Researcher: A phenylalanine sits among the strand residues of our target, the ribonuclease P protein component from Verrucomicrobiae, and a nanobody is modelled against it.

The target is: MNRRADFARVKSTGRAKAGRFLILSTLEDPSLGGIHTGFITTRRIGKAHDRNLVRRRFRSLVQLHGPKFADPKRFLVTIARPGAAAATFAELEADWLKQARRLGLIDRNAPPP

The starting nanobody is: EVQLVESGGGLVQAGGSLRLSCAASGSLDGLIIMGWYRQAPGKQRVVVASIFIDGTIKYSNSVKGRFTISRDNAKNTVYLQMNSLKPEDTAVYYCWLFALSGRTYWGQGTQVTVSS

Structure prediction before any mutation:
Amino acid sequence: MNRRADFARVKSTGRAKAGRFLILSTLEDPSLGGIHTGFITTRRIGKAHDRNLVRRRFRSLVQLHGPKFADPKRFLVTIARPGAAAATFAELEADWLKQARRLGLIDRNAPPP
Amino acid sequence: EVQLVESGGGLVQAGGSLRLSCAASGSLDGLIIMGWYRQAPGKQRVVVASIFIDGTIKYSNSVKGRFTISRDNAKNTVYLQMNSLKPEDTAVYYCWLFALSGRTYWGQGTQVTVSS
């Protein structure tokens, strides 16, 4: 058996930034037609209702701010951190935008919507 | 370190079917996407299908309706059922992972050849 032919090679092509309430993780890929989104919550976030609320809010943030991306051909995953369910939408939005700017997804000087 | 083992490729006539499998082992903490890419001769590697750990599934337009991605969560194994195969599906198919850190991992690839 050729072990080299049968096993994965590590390639680091994506980036992630952790904020107070969330982690934003992304990978550019020109073969995509646009933003391929994911929204991850664990049982540490809360009960099903809390996790559903957080995922809905994260989806809203991508819908609201995703059009500002200079290069939308990417995977984009928002992962909840402890405290996300108790945060206000404005707090989640500020945190999300901060991480998006740190990742270079949105211009740091772009006006608010 | 993550290890990916692909299987199920081969030669098939147009209109036929193949099923690819990919088993992931090793340190899988922080895994968020598994999926398949393919690379046709002389072309760039392109996405075929992705399954997110939250269950979200995405397909490229060229395979939608013909290919089905699925996952066995207990085994960290992803499958690609390829139906109604066309000569343009001929490629090396790569199993692929995307981790929370933004790191990616690739299998060695399995050849799929669709004869007309």

Modeller: That is target F75, on a largely hydrophobic face that includes L27, I40, V77 and I79. The binder's three CDR loops cover this face, while its framework meets the target loop around D29 and S31. Numbering runs sequentially along each chain, not by an antibody scheme. Nothing here is measured in a lab: structures and outcomes alike are computed.

Researcher: The first round is F52K+F98I. Binder F52, in CDR2, lies against target H36, T37, G38, F75 and V77, and F98, in CDR3, against target T26 and L27. Does the variant hold on more tightly?

Modeller: Seemingly not; its predicted grip loosens sharply, and no reliable pose emerges. Putting a charge on a mostly nonpolar patch is probably costly, though losing either ring could matter. The starting sequence remains the working design.

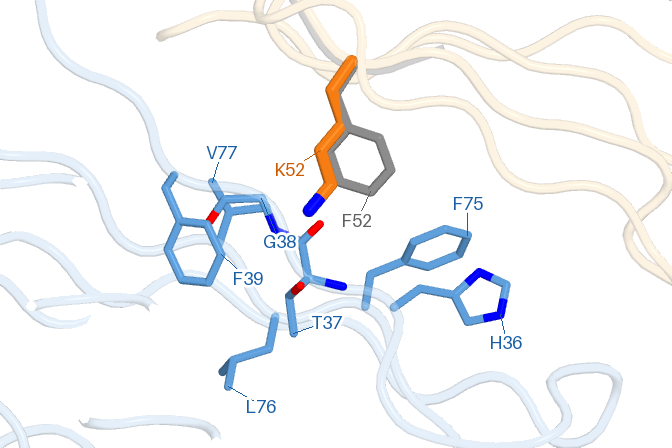
F52K laid onto the earlier pose, with the old side chain gray, the new one orange and target residues, including H36, F75 and V77, blue. These views use one predicted model apiece and draw its polar contacts as dashes; the text goes by what most predictions agree on, which may be fewer bonds.

Researcher: Binder I33, in CDR1, rests on target F75, while R103, in CDR3, grazes target K11 and S12. Does I33L+R103L favour binding or disfavour it?

Modeller: Neither, the prediction suggests. Each leucine keeps its predecessor's contacts, so a similar aliphatic group seems acceptable at 33, and the charge at 103 looks dispensable. Neither mutation is kept.

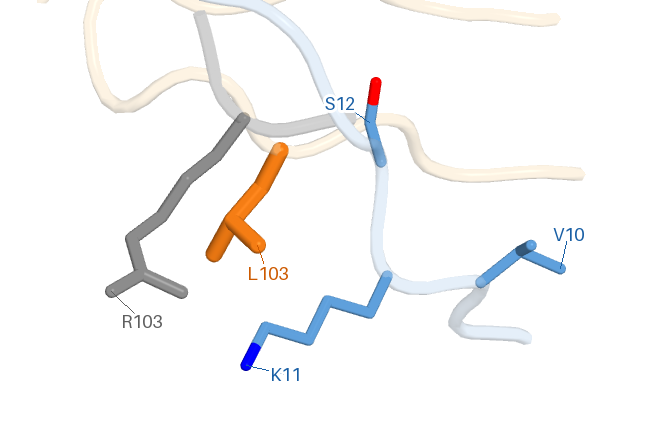
R103L beside target V10, K11 and S12.

Researcher: In CDR3, S101 brushes target R15 and A16, and R103 brushes target K11 and S12. Rate S101D+R103Y as positive, negative or null for affinity.

Modeller: Strongly negative, by prediction. The variant has no dependable placement on the target. Such light original contacts don't explain so large a loss.

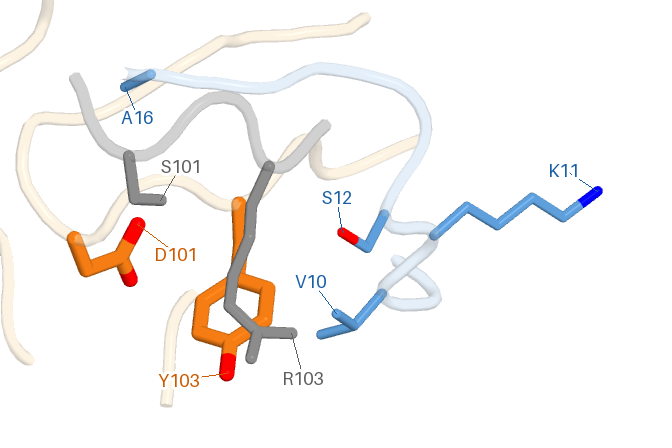
S101D+R103Y laid onto the earlier pose, near target K11, S12 and A16.

Researcher: Binder I32, in CDR1, sits on target V77, and T56, in CDR2, only just reaches target T37. Does I32L+T56I leave binding intact?

Modeller: Yes, and predicted binding improves greatly. Binder L32 still meets target V77, and I56 settles against target G38, although binder F52 loses target F75 and binder F98 loses target T26. Extra nonpolar surface at 56 may help, as may leucine's different branching at 32, but their effects can't be separated. Both join the working design.

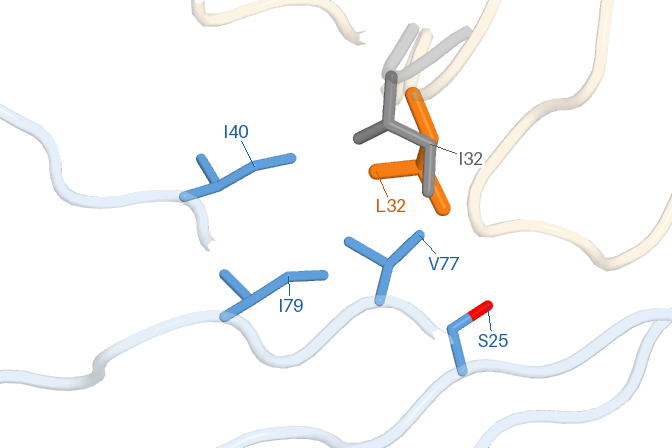
I32L among target S25, I40, V77 and I79.

Researcher: Binder G102, in CDR3, shares a backbone-to-backbone hydrogen bond with target G14, and binder Y105 skims target R9. State whether G102F+Y105Q is favourable or unfavourable for binding.

Modeller: Unfavourable, as modelled. The pose shifts, and neither new residue keeps a steady contact. Glycine may allow a close backbone approach that phenylalanine hinders. The pair is dropped.

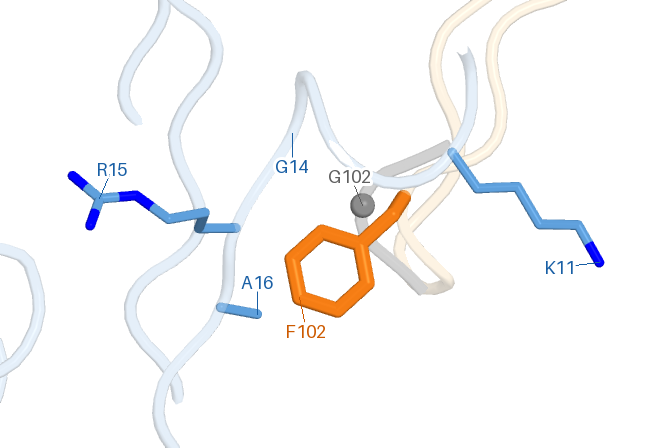
G102F near target K11, G14, R15 and A16.

Researcher: Binder F98 now lies on target G14 and L27, and binder R103 is near another positive charge, target R9. Does the F98T+R103V variant grip more tightly?

Modeller: Seemingly not; its computed grip is far looser, with no convincing pose. Removing charge repulsion ought to help, so suspicion falls on small, polar threonine replacing the ring, though that change isn't isolated.

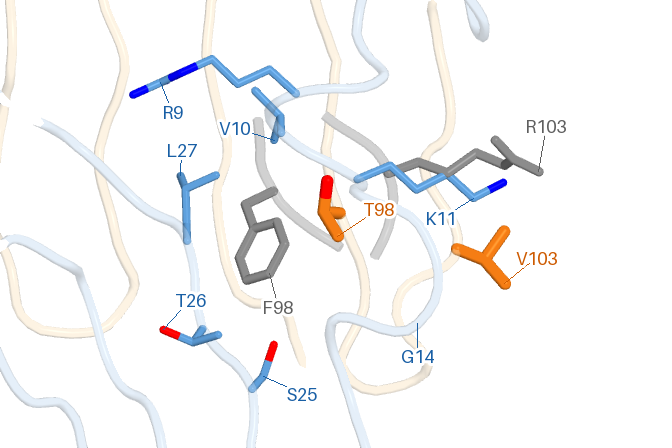
F98T+R103V with target R9, G14, T26 and L27.

Researcher: Binder L32 touches target V77, and binder R103 still neighbours target R9. Does L32Y+R103E favour binding or disfavour it?

Modeller: It heavily disfavours it in the prediction. Neither new residue holds a contact, so the glutamate gains no salt bridge. Binder F98 regains target T26, but G102 loses its bond to target G14, and binder T104 leaves target L27. Tyrosine's bulk may disturb how the loops sit.

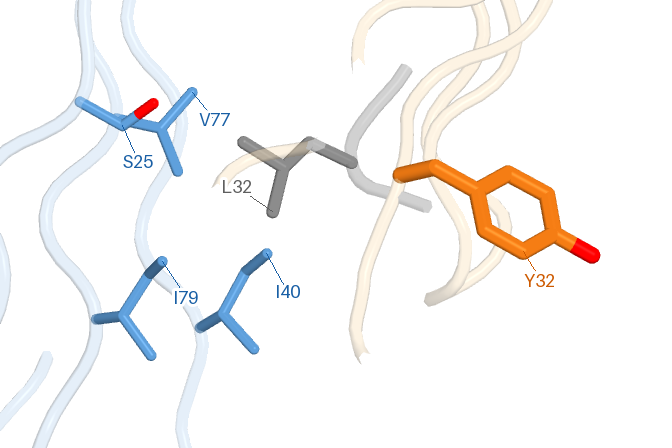
L32Y near target S25, I40, V77 and I79.

Researcher: Binder F52 covers target H36, T37, G38 and V77, and binder G102 bonds to target G14. Is F52L+G102N positive, negative or null for affinity?

Modeller: Very negative, the prediction says. The nanobody adopts a different pose, with its L52 on target S60, L64 and F89 and its N102 grazing target R59. Altering two anchors together probably leaves too little to hold it at the original site.

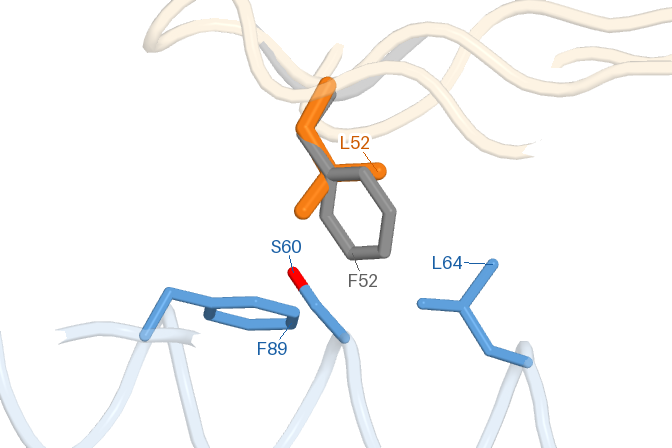
F52L by target S60, L64 and F89, with the old binder laid onto the new pose.

Researcher: F52S+D54S changes that same ring along with its CDR2 neighbour D54, which leans on target F39 and I40. Does binding stay intact?

Modeller: No, predicted binding is badly impaired, and the complex has no trustworthy arrangement. Two small serines probably leave much of this stretch of strand uncovered.

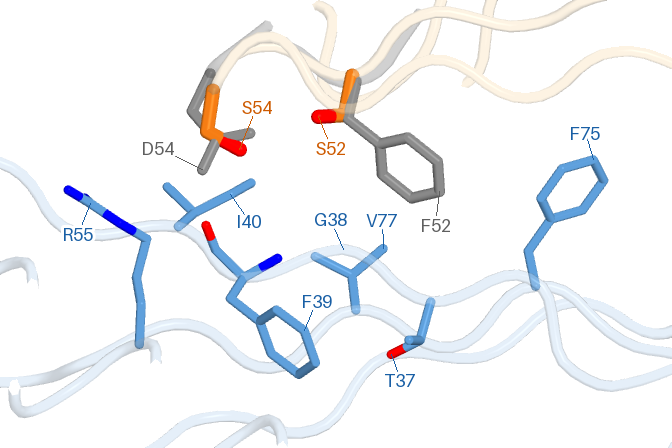
F52S+D54S laid onto the earlier pose, over target T37, G38, F39 and I40.

Researcher: Binder L32 rests on target V77, while L100, in CDR3, lightly touches target A16, I23, S25 and I79. Is L32Y+L100I favourable or unfavourable?

Modeller: Highly unfavourable for modelled binding. Binder Y32 reaches target I40 and I79, and binder I100 presses on target I23 and I79, while binder F98 loses target G14. These contacts don't readily explain the size of the drop, though both variants with tyrosine at 32 give up that position's packing on target V77.

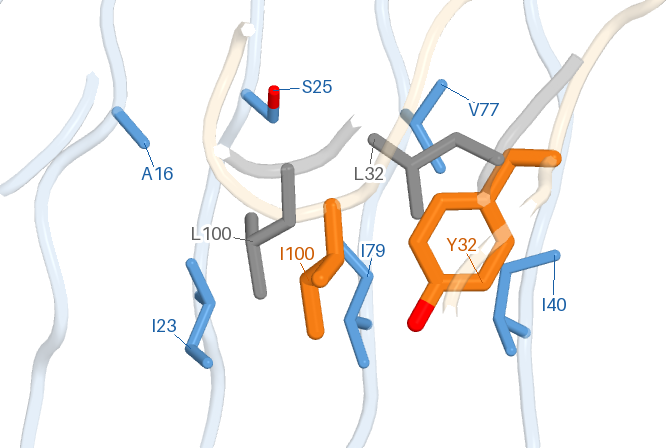
L32Y+L100I among target I23, I40, V77 and I79.

Researcher: In CDR3, A99 has no lasting target contact, while T104 hydrogen-bonds to the backbone of target S12 and lies against target L27. Does the A99K+T104S variant hold on more tightly?

Modeller: Seemingly yes; its predicted grip tightens. Binder K99 finds no steady partner and S104 only grazes target L27, but the pose shifts and binder L100 closes onto target I23. The benefit may therefore be indirect, through how the loop sits, and neither mutation can claim it alone. Both enter the working design.

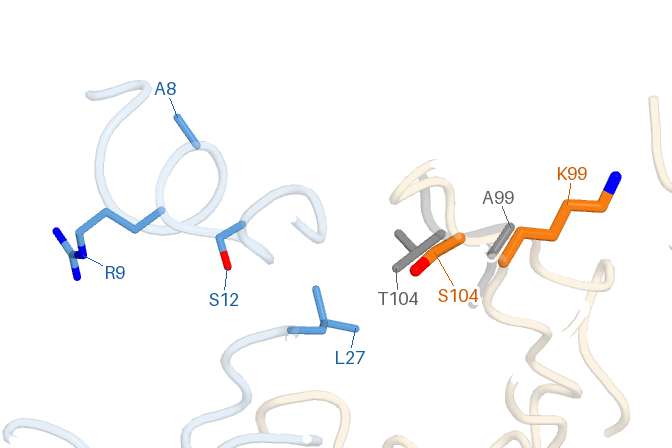
A99K+T104S with target A8, R9, S12 and L27.

Researcher: Binder I33 now spans target F75 and V77, and binder S104 brushes target L27. Does I33N+S104N favour binding or disfavour it?

Modeller: It is predicted to disfavour it severely. Binder N104 sits against target L27, but N33 scarcely reaches target F75. The pose shifts, and binder V47, F52 and D54 lose packing on target S31, H36 and F39, respectively. Since leucine is tolerated at 33, that position probably needs a nonpolar side chain.

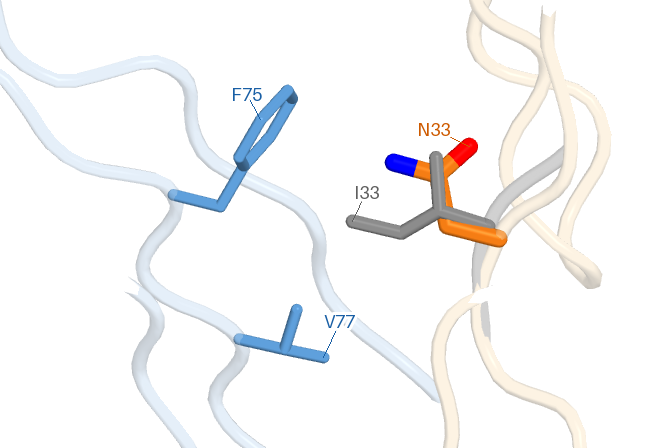
I33N beside target F75 and V77.

Researcher: Binder I53, in CDR2, contacts target I40, and binder L100 contacts target I23 and I79. Rate I53E+L100Y as positive, negative or null for affinity.

Modeller: Negative, most likely, with a large computed loss and no settled pose. Glutamate brings charge to a hydrophobic contact, and tyrosine may crowd leucine's space. Either could be responsible.

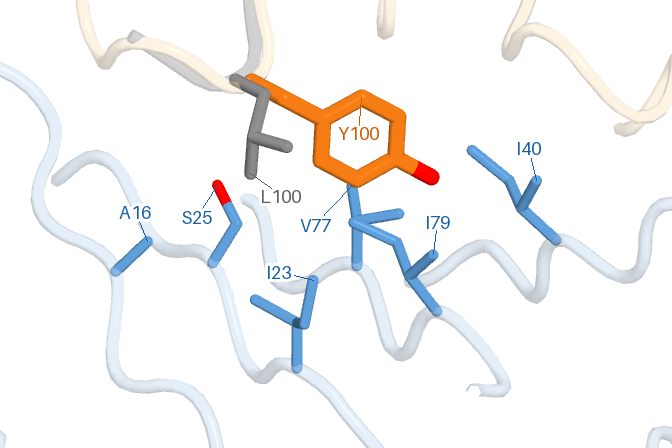
L100Y laid onto the earlier pose, near target A16, I23, S25 and I79.

Researcher: Binder F52 still covers target H36 to G38 and V77, while binder D54 touches target F39 and hydrogen-bonds to its backbone. Does F52W+D54L leave binding intact?

Modeller: No, it greatly impairs predicted binding. Binder W52 keeps those partners except H36, and L54 meets target I40 without the hydrogen bond. In the shifted pose, binder K58, F98 and L100 gain contacts with target T37, T26 and S25, respectively. However, binder I33 comes off target F75 and V77, and V47 loses its backbone bond to target S31. The larger ring or the missing polar anchor may displace the binder.

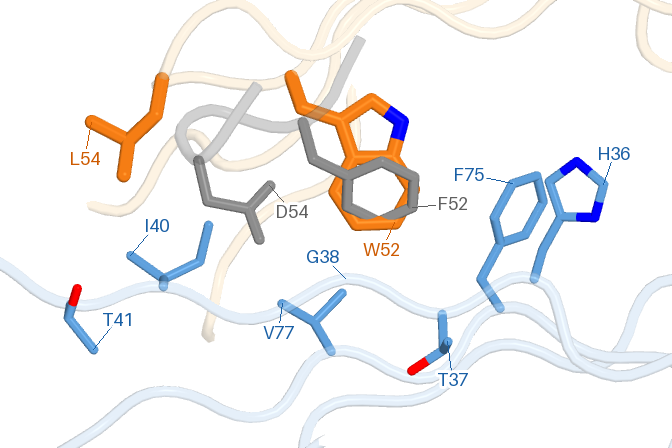
F52W+D54L against target H36, T37, G38, I40 and V77.

Researcher: Binder L100 lies on target I23 and I79, and binder G102 pairs with the backbone of target G14. State whether L100V+G102Y is favourable or unfavourable.

Modeller: Very unfavourable for computed binding, with no credible pose. Valine may be too short to reach the patch, and tyrosine may obstruct the backbone pairing.

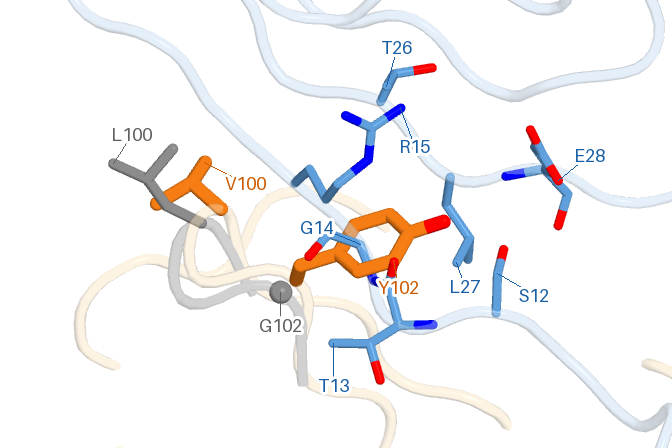
L100V+G102Y laid onto the earlier pose, near target T13, G14, R15 and L27.

Researcher: Binder L32 now touches target V77 and I79, and binder F98 touches target G14 and L27. Does the L32N+F98W variant grip more tightly?

Modeller: Seemingly not; the expected grip is much weaker, and its placement is uncertain. Asparagine is probably a poor partner for two aliphatic residues, and tryptophan may not fit where phenylalanine does.

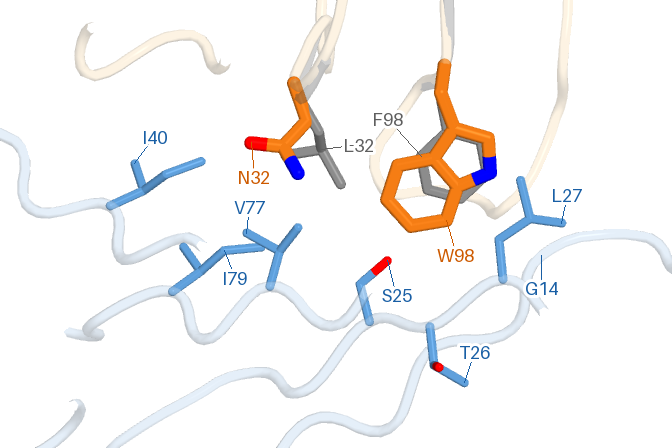
L32N+F98W laid onto the earlier pose, with target G14, L27, V77 and I79.

Researcher: Binder W96, in CDR3, bridges target L27 and F75, while binder L100 meets target I23 and I79. Does W96R+L100F favour binding or disfavour it?

Modeller: It strongly disfavours it, as modelled. Binder R96 keeps target L27 and forms a salt bridge with target D29, but loses F75. Binder F100 makes a backbone hydrogen bond to target S25 in place of its packing. As the pose shifts, binder I33 loses target V77, and F52 loses target H36 and T37. The new polar contacts apparently cannot repay the lost packing.

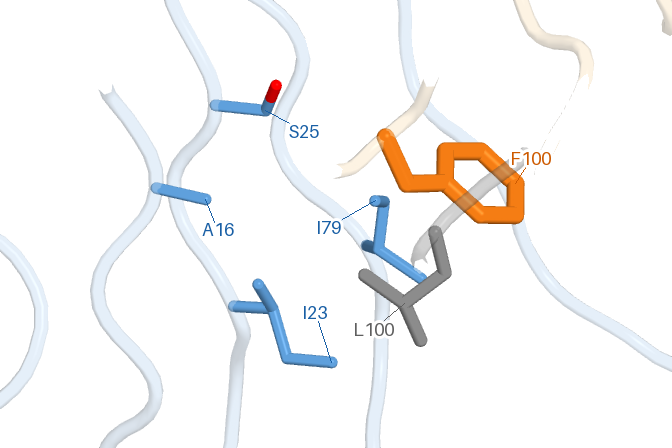
L100F near target A16, I23, S25 and I79.

Researcher: Which design comes out best overall?

Modeller: The one carrying I32L+T56I+A99K+T104S. It is predicted to bind far better than the start, with a confidently modelled interface.

Its sequence is: EVQLVESGGGLVQAGGSLRLSCAASGSLDGLLIMGWYRQAPGKQRVVVASIFIDGIIKYSNSVKGRFTISRDNAKNTVYLQMNSLKPEDTAVYYCWLFKLSGRSYWGQGTQVTVSS

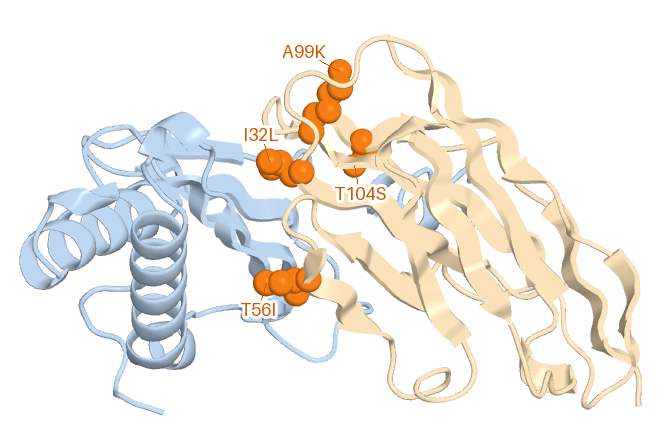
The whole final complex, with the target pale blue, the binder pale orange and the side chains that differ from the start as orange spheres.

Researcher: What does this target want from a binder?

Modeller: The predictions favour closely fitted hydrophobic side chains across its strands, though paired mutations make each position's preference an inference. In CDR1, that means aliphatic L32 and I33 over target V77, I79 and F75. In CDR2, it means F52 over target H36 to G38, with I53 and I56 on target I40 and F39. In CDR3, aromatic W96 and F98 share target L27, and L100 covers target I23 and I79.

The favoured design also keeps hydrogen bonds around that core: binder G102 to target G14, D54 to target F39, and framework Y37 and V47 to target D29 and S31. Binder K99 and S104 are favoured together despite making little contact.

The predictions argue against polar or charged replacements in the hydrophobic core, tyrosine at binder position 32, resizing or reshaping 52, 98 or 100, and adding a side chain at 102.